Mutating a nanobody against alanine–glyoxylate aminotransferase 2

The target was mitochondrial alanine–glyoxylate aminotransferase 2, represented by a sequence that may cover just one domain: MATIEVIESEGLVTNAADRGRQLRDGLEGLKDKYPLMGDVRGMGLMQAIEMVGPDKTPSPEAVARLFELTKQNGLLIGKGGLMGNVIRITPALNVTRDHVDEALDRLDRSLAQMGRNFE

The starting binder was a nanobody: QVQLVESGGSLVQPGGSLRLSCAASGRTFSIEEMGWFRQAPGKEREFVAAITWSTGKTNYADSAKGRFTLSRDNTKNTVYLQMNSLKPDDTAVYYCAAEAIDVNRYRPDEIIYWGQGTQVTVSS

Here is the predicted structure of the unmutated complex.
């Protein structure tokens, strides 16, 4: 009987959609707050942030700094982009609302600590 | 899983123009960015231009700004690099690159795929 596996799979798909919207809305809010977030993109729980300098050019330096700060604040992020200026956030499919809220809070704290060179 | 095929490299005179193409095939739904790098003899491979697939936003190296234009054709999974006002310093092998996410893993990792390269020579 494939019903149990189908139901679990559909529950994960629904969760990914709901938590993906939650994550994306939070990232868009942070983008409004922090100019070094040049763009937010992605689908569902696969989200990415383009990091830019004050002149809106790609900033791998901002990625390197944020990567270190998020590690210090207990948030795991990925690096990417052909220019090395992209941060990737890809929570597990079963992530909870509280986990997404916590991730956004840790990211916010990390962004706040970036310093004058990235304002 | 993603294959990239470049075309369009040629010999041109200084001040000339050239259009490079790169067609992607395979698991193209996983592509996040595509672009061009180049490598002149004896130098490190360097970034030229990239386009974000979902948004169409472009970024250019300083050496390319104002002279090169990157565009895309979503229906063919193809990017184009229009190169104008070419200089001898633009002589290089031009490589297409694509950043893709490996969705076969619990935690997706980015993978950069490279083409075989196409030679651009700017000489009189």
């Amino acid at each position: 009987m494939a019903t149990i596996e189908v139901i679990e799979s559909e529950g994960l798909v629904t969760n990914a959609a709901d938590r993906g919207r939650q994550l994306r809305d939070g990232l868009e809010g942070l983008k409004d707050k922090y100019p070094l977030m040049g763009d937010v993109r992605g689908m569902g729980l696969m989200q990415a942030i383009e990091m830019v300098g004050p002149d809106k050019t790609p900033s791998p330096e901002a990625v390197a700094r944020l990567f270190e700060l998020t590690k210090q604040n207990g948030l795991l992020i990925g690096k990417g982009g052909l220019m090395g200026n992209v941060i990737r956030i890809t929570p597990a499919l079963n992530v909870t609302r509280d986990h997404v809220d916590e991730a956004l809070d840790r990211l916010d704290r990390s962004l706040a600590q970036m310093g004058r060179n990235f304002e | 899983q993603v294959q990239l095929v470049e075309s369009g490299g040629s010999l041109v005179q200084p001040g000339g123009s050239l259009r490079l193409s790169c067609a992607a095939s395979g698991r193209t739904f996983s592509i996040e960015e595509m672009g061009w790098f180049r490598q002149a003899p004896g130098k490190e491979r360097e970034f030229v231009a990239a386009i974000t697939w979902s948004t169409g936003k472009t970024n250019y190296a300083d050496s390319a700004k104002g002279r090169f234009t990157l565009s895309r054709d979503n229906t063919k999974n193809t990017v184009y690099l229009q190169m104008n006002s070419l200089k001898p310093d633009d002589t290089a092998v031009y490589y297409c690159a694509a950043e893709a996410i490996d969705v076969n893993r619990y935690r997706p990792d980015e993978i950069i795929y490279w083409g075989q390269g196409t030679q651009v020579t700017v000489s009189s």

All structures and binding effects here were predicted by a model, and experiments might show otherwise. Residues are numbered sequentially along each chain, not by an antibody scheme.

The nanobody sat around target L82, a loop residue enclosed by binder E33, F37, A50, E99 and I112. Binder F47 and N59 lay against target M83, and binder I101 against target M46. Salt bridges joined binder E32 and E99 to target R88, binder E33 to target R41, and binder K57 to target E50. Each mutant was compared with its parent, the best design up to that point.

1. R107K and I112F, both in CDR3, were predicted to leave binding about the same, and the parent was kept. Position 107 made no lasting contact with either side chain. The phenylalanine retained target L82 and also reached G81, but elsewhere binder I101 lost target M46, while binder V103 and Y106 gained contacts.

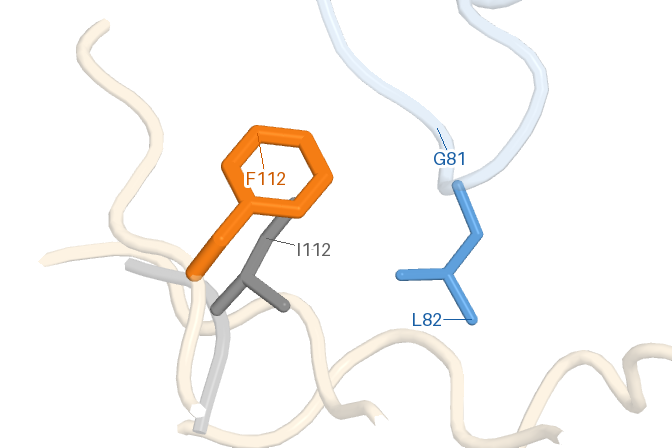
I112F beside target G81 and L82, with the old side chain gray, the new one orange and target residues blue. Each close-up shows one of several predicted models, with close polar atoms joined by dashes; only those that persist from model to model count as bonds in the text.

2. S54G in CDR2 with A97V in CDR3 was predicted to diminish binding. Glycine gave up a glancing contact with target R41. Valine pressed against target L82, but binder F37 lost that leucine, suggesting that one hydrophobic contact had displaced another.

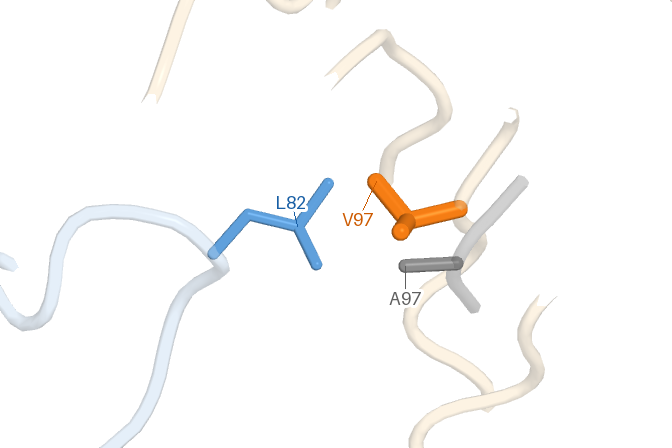
A97V next to target L82.

3. G35I in CDR1 and T55N in CDR2 were predicted to destabilize the complex severely. In the parent, G35 grazed target L82 and T55 grazed target D39. The mutant could not be placed reliably; a branched side chain at 35 may have taken space that the leucine needed.

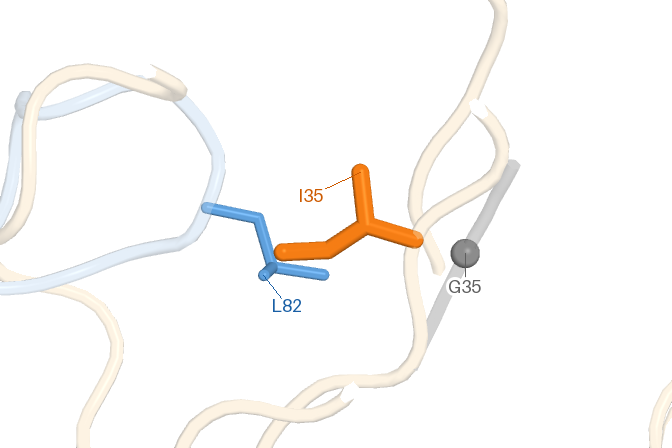
G35I near target L82, overlaid on the parent's pose.

4. The CDR3 mutations E99A and Y106W were predicted to boost binding, and both were carried forward. Alanine still lay against target G81 and L82 but lost glutamate's hydrogen bond to the G81 backbone and its salt bridge to R88. Position 106 had no stable contact before or after. The nanobody shifted, parting binder E33 from target R41 and loosening binder A50 from target L82. In exchange, binder P108 met target G78, and binder D109 and E110 hydrogen-bonded to the target K79 backbone. This new footing along a strand probably explained the gain, though neither mutation was tested alone.

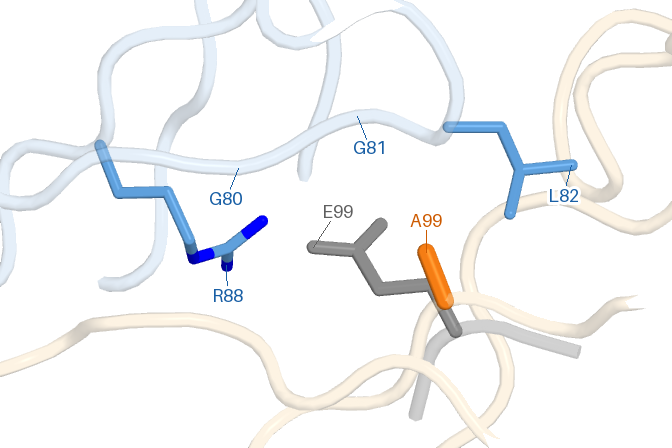
E99A among target G80, G81, L82 and R88.

5. With P108L in CDR3, predicted binding hardly changed, so proline stayed. Leucine extended the contact with target G78 to L76 and I77, and its backbone hydrogen-bonded to target R88. The added contacts brought no evident benefit.

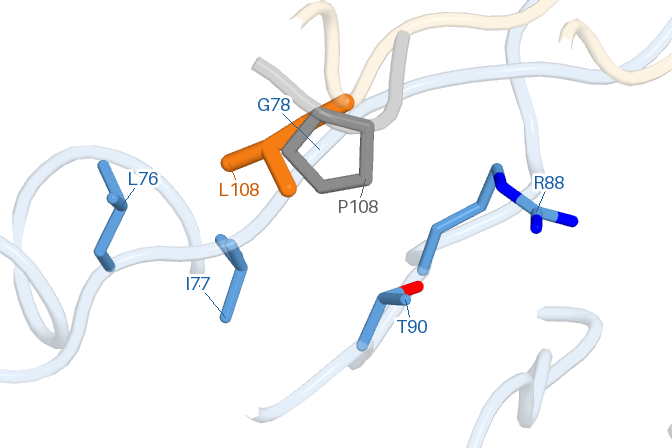
P108L with target L76, I77, G78, R88 and T90.

6. Combining G35P in CDR1 with P108F in CDR3 was predicted to diminish binding greatly, and no dependable pose emerged. The original residues had bordered target L82 and G78, respectively. Proline may have distorted the nanobody's backbone, or phenylalanine may have been too bulky against the target strand.

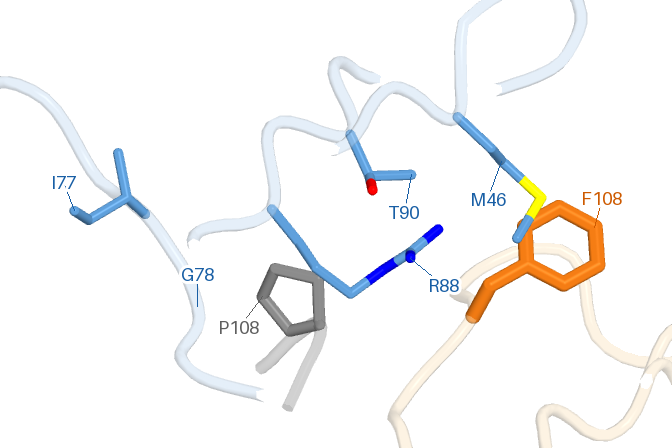
P108F superimposed on the parent's pose near target M46, I77, G78, R88 and T90.

7. N59T in CDR2 was predicted neither to stabilize nor to destabilize the complex appreciably, and was not adopted. Asparagine had rested on target P58, whereas threonine made no persistent contact, so that interaction apparently contributed little.

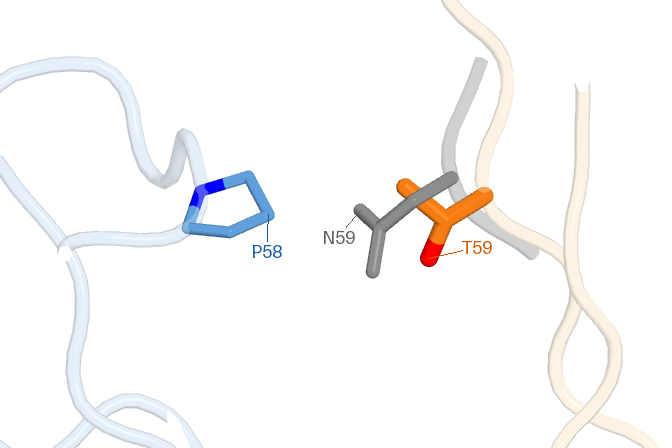
N59T and target P58.

8. For E32R in CDR1 with E110T in CDR3, the prediction was a far less stable complex, with no trustworthy pose. Both glutamates had formed salt bridges with target R88, and E110 had also engaged target K79, G80 and G81. Removing two negative charges and adding a positive one near an arginine probably replaced attraction with repulsion.

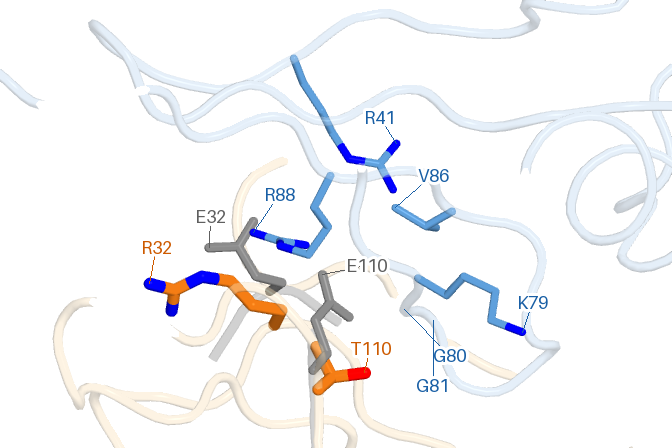
E110T and E32R with target R41, K79, G80, G81 and R88.

9. E33L in CDR1 and A50V in CDR2 were predicted to diminish binding sharply, leaving the nanobody's placement uncertain. E33 had touched target L82 and hydrogen-bonded to its backbone, while A50 only brushed it. A leucine side chain cannot form that bond, and valine may have added crowding.

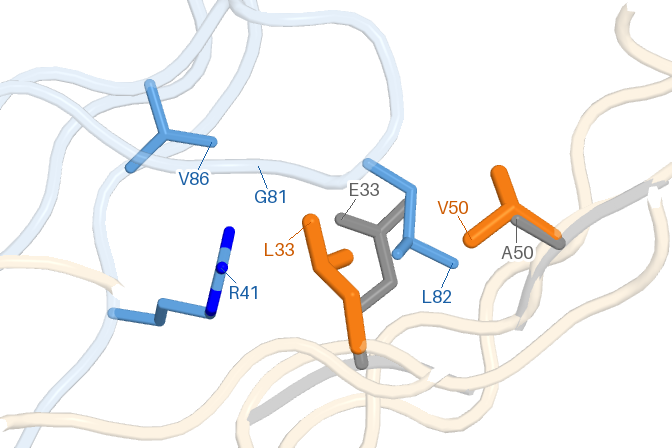
E33L and A50V laid onto the parent's pose beside target R41, G81, L82 and V86.

10. The single CDR2 mutation K57H was predicted to destabilize the complex. Neither this parent's lysine nor the histidine held a steady contact, so the effect seemed indirect. The pose shifted: binder E33 regained target R41, but binder T52 lost its hydrogen bond to target E50, and binder A99 and P108 left target G81 and G78, respectively.

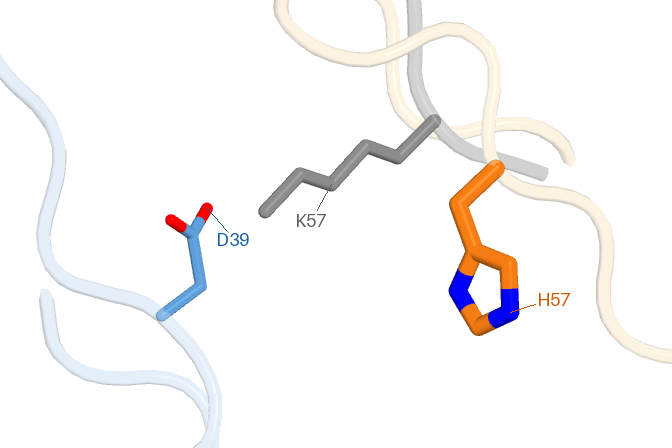
K57H shown with target D39.

11. Pairing E33N in CDR1 with A97R in CDR3 was predicted to destabilize the complex greatly, and the mutant had no well-defined pose. Both original residues had lain against target L82. Asparagine may have been too short to preserve glutamate's hydrogen bond, while a long, charged arginine probably suited the leucine's surroundings poorly.

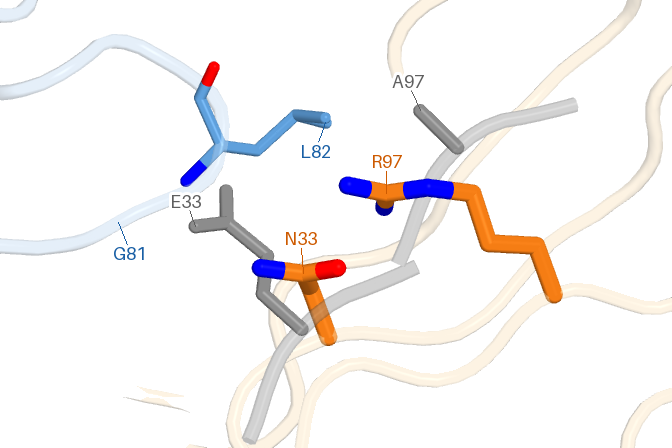
E33N and A97R around target G81 and L82.

12. Two methionines in CDR3, A99M and E110M, were predicted to diminish binding. In a shifted pose, M99 kept target G81 but lost L82. M110 lay against target M46, A48 and R88, with a backbone hydrogen bond to R88. These contacts apparently did not make up for the losses, which included glutamate's salt bridge and its bonds to the target K79 and G81 backbone.

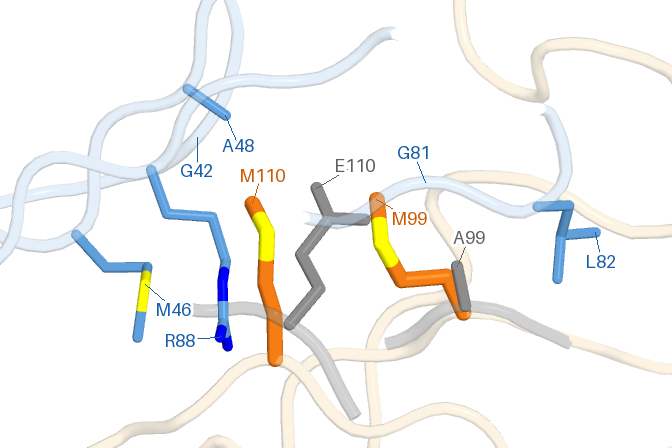
E110M and A99M near target M46, A48, G81, L82 and R88, with the parent overlaid on the mutant's pose.

13. T52I and K57I, both in CDR2, were predicted to destabilize the complex. Threonine had touched target R41 and hydrogen-bonded to target E50; isoleucine merely rested against E50. Position 57 stayed out of steady contact. The likely cost was replacing a hydroxyl with a nonpolar group beside a carboxylate, despite a new contact between binder W106 and target L93.

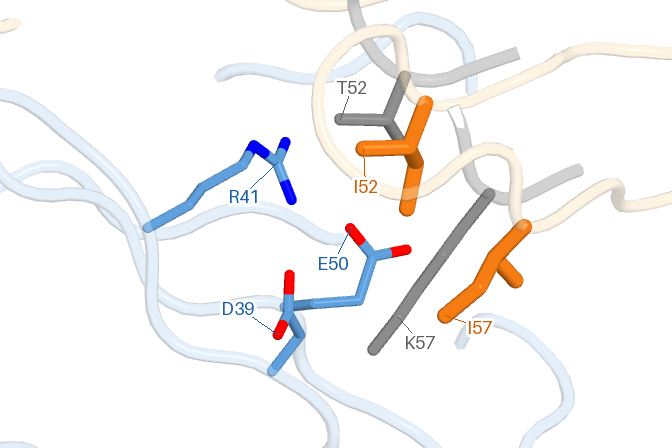
T52I and K57I with target D39, R41 and E50.

14. T55S in CDR2 and V103E in CDR3 were predicted to stabilize the complex, and this mutant became the parent. Serine lost threonine's faint contact with target D39, and neither residue at 103 consistently reached the target. The contacts did not explain the gain.

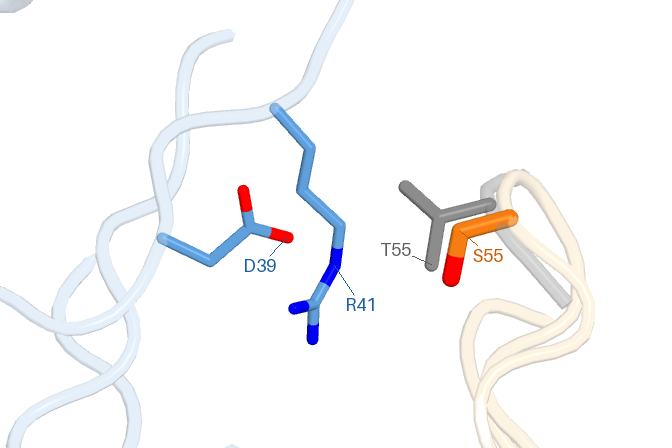
T55S shown with target D39 and R41.

15. E33R in CDR1 together with D109E in CDR3 was predicted to diminish binding greatly. The original residues had hydrogen-bonded to the target backbone at L82 and K79, respectively. The mutant adopted a different pose, in which binder R33 paired with target E50 and touched P58 and M83, while binder E109 paired with target R88. The new salt bridges apparently could not replace the earlier fit.

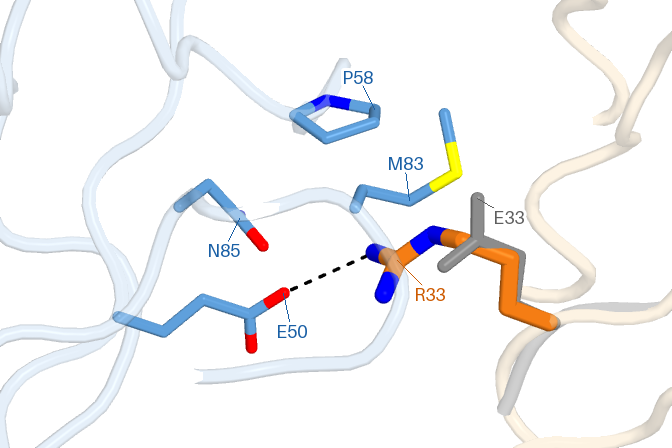
E33R near target E50, P58, M83 and N85, with the parent overlaid on the mutant's pose.

16. When G35Y in CDR1 accompanied I101K in CDR3, the complex was predicted to be strongly destabilized, and no reliable pose was found. Tyrosine may have crowded target L82, which glycine had only skimmed. Isoleucine had rested on target M46 and R88, where lysine would have put a positive charge beside the arginine.

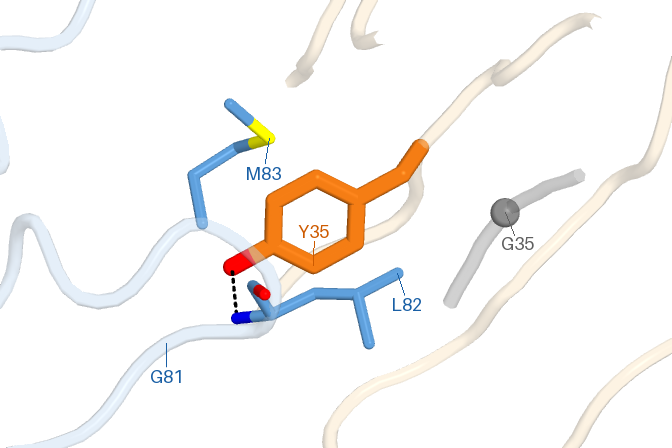
G35Y laid onto the parent's pose by target G81, L82 and M83.

17. E32D, which shortened a CDR1 side chain by one carbon, was predicted to boost binding and was kept. In this parent, glutamate had only grazed target R41 and R88. Aspartate formed a salt bridge with R41, and binder E33 regained its own, although binder A97 eased away from target L82. Two neighboring carboxylates on one arginine plausibly accounted for the gain.

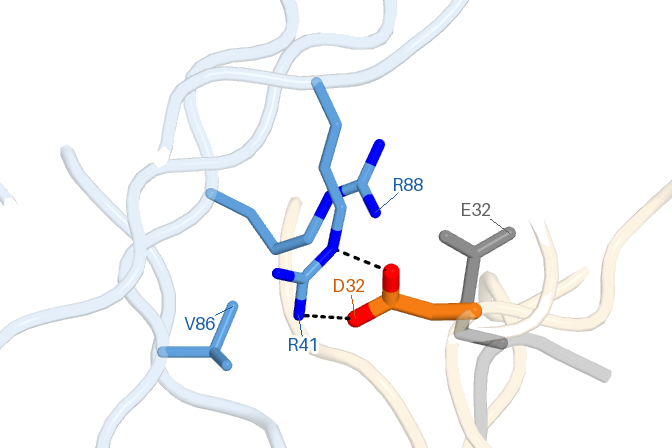
E32D with target R41, V86 and R88.

The best design carried E32D, T55S, E99A, V103E and Y106W. It had a confidently modelled interface and was predicted to bind far better than the starting nanobody.

Its sequence was: QVQLVESGGSLVQPGGSLRLSCAASGRTFSIDEMGWFRQAPGKEREFVAAITWSSGKTNYADSAKGRFTLSRDNTKNTVYLQMNSLKPDDTAVYYCAAAAIDENRWRPDEIIYWGQGTQVTVSS

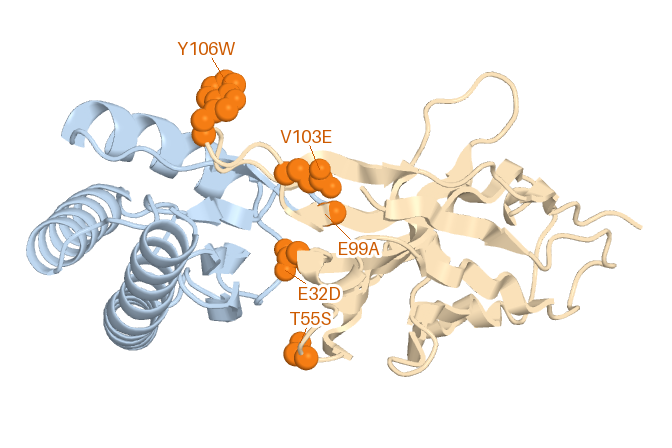
The final complex, with the target pale blue, the binder pale orange and side chains that differ from the start as orange spheres.

Overall, the predictions favored a binder that enclosed target L82 without crowding it: hydrophobic F37 and I112, small residues at binder positions 35, 50, 97 and 99, and F47 against neighboring target M83. They favored acidic side chains facing the target's arginines, with binder D32 and E33 at target R41 and binder E110 at target R88. Binder E33, D109 and E110 also held the target backbone between K79 and L82. A small polar residue suited binder position 52 near target R41 and E50, and nonpolar binder I101 covered target M46. The changes to avoid, inferred mostly from paired mutations, were added bulk around target L82, positive charge near its two arginines, and nonpolar replacements for the binder's hydrogen-bonding side chains.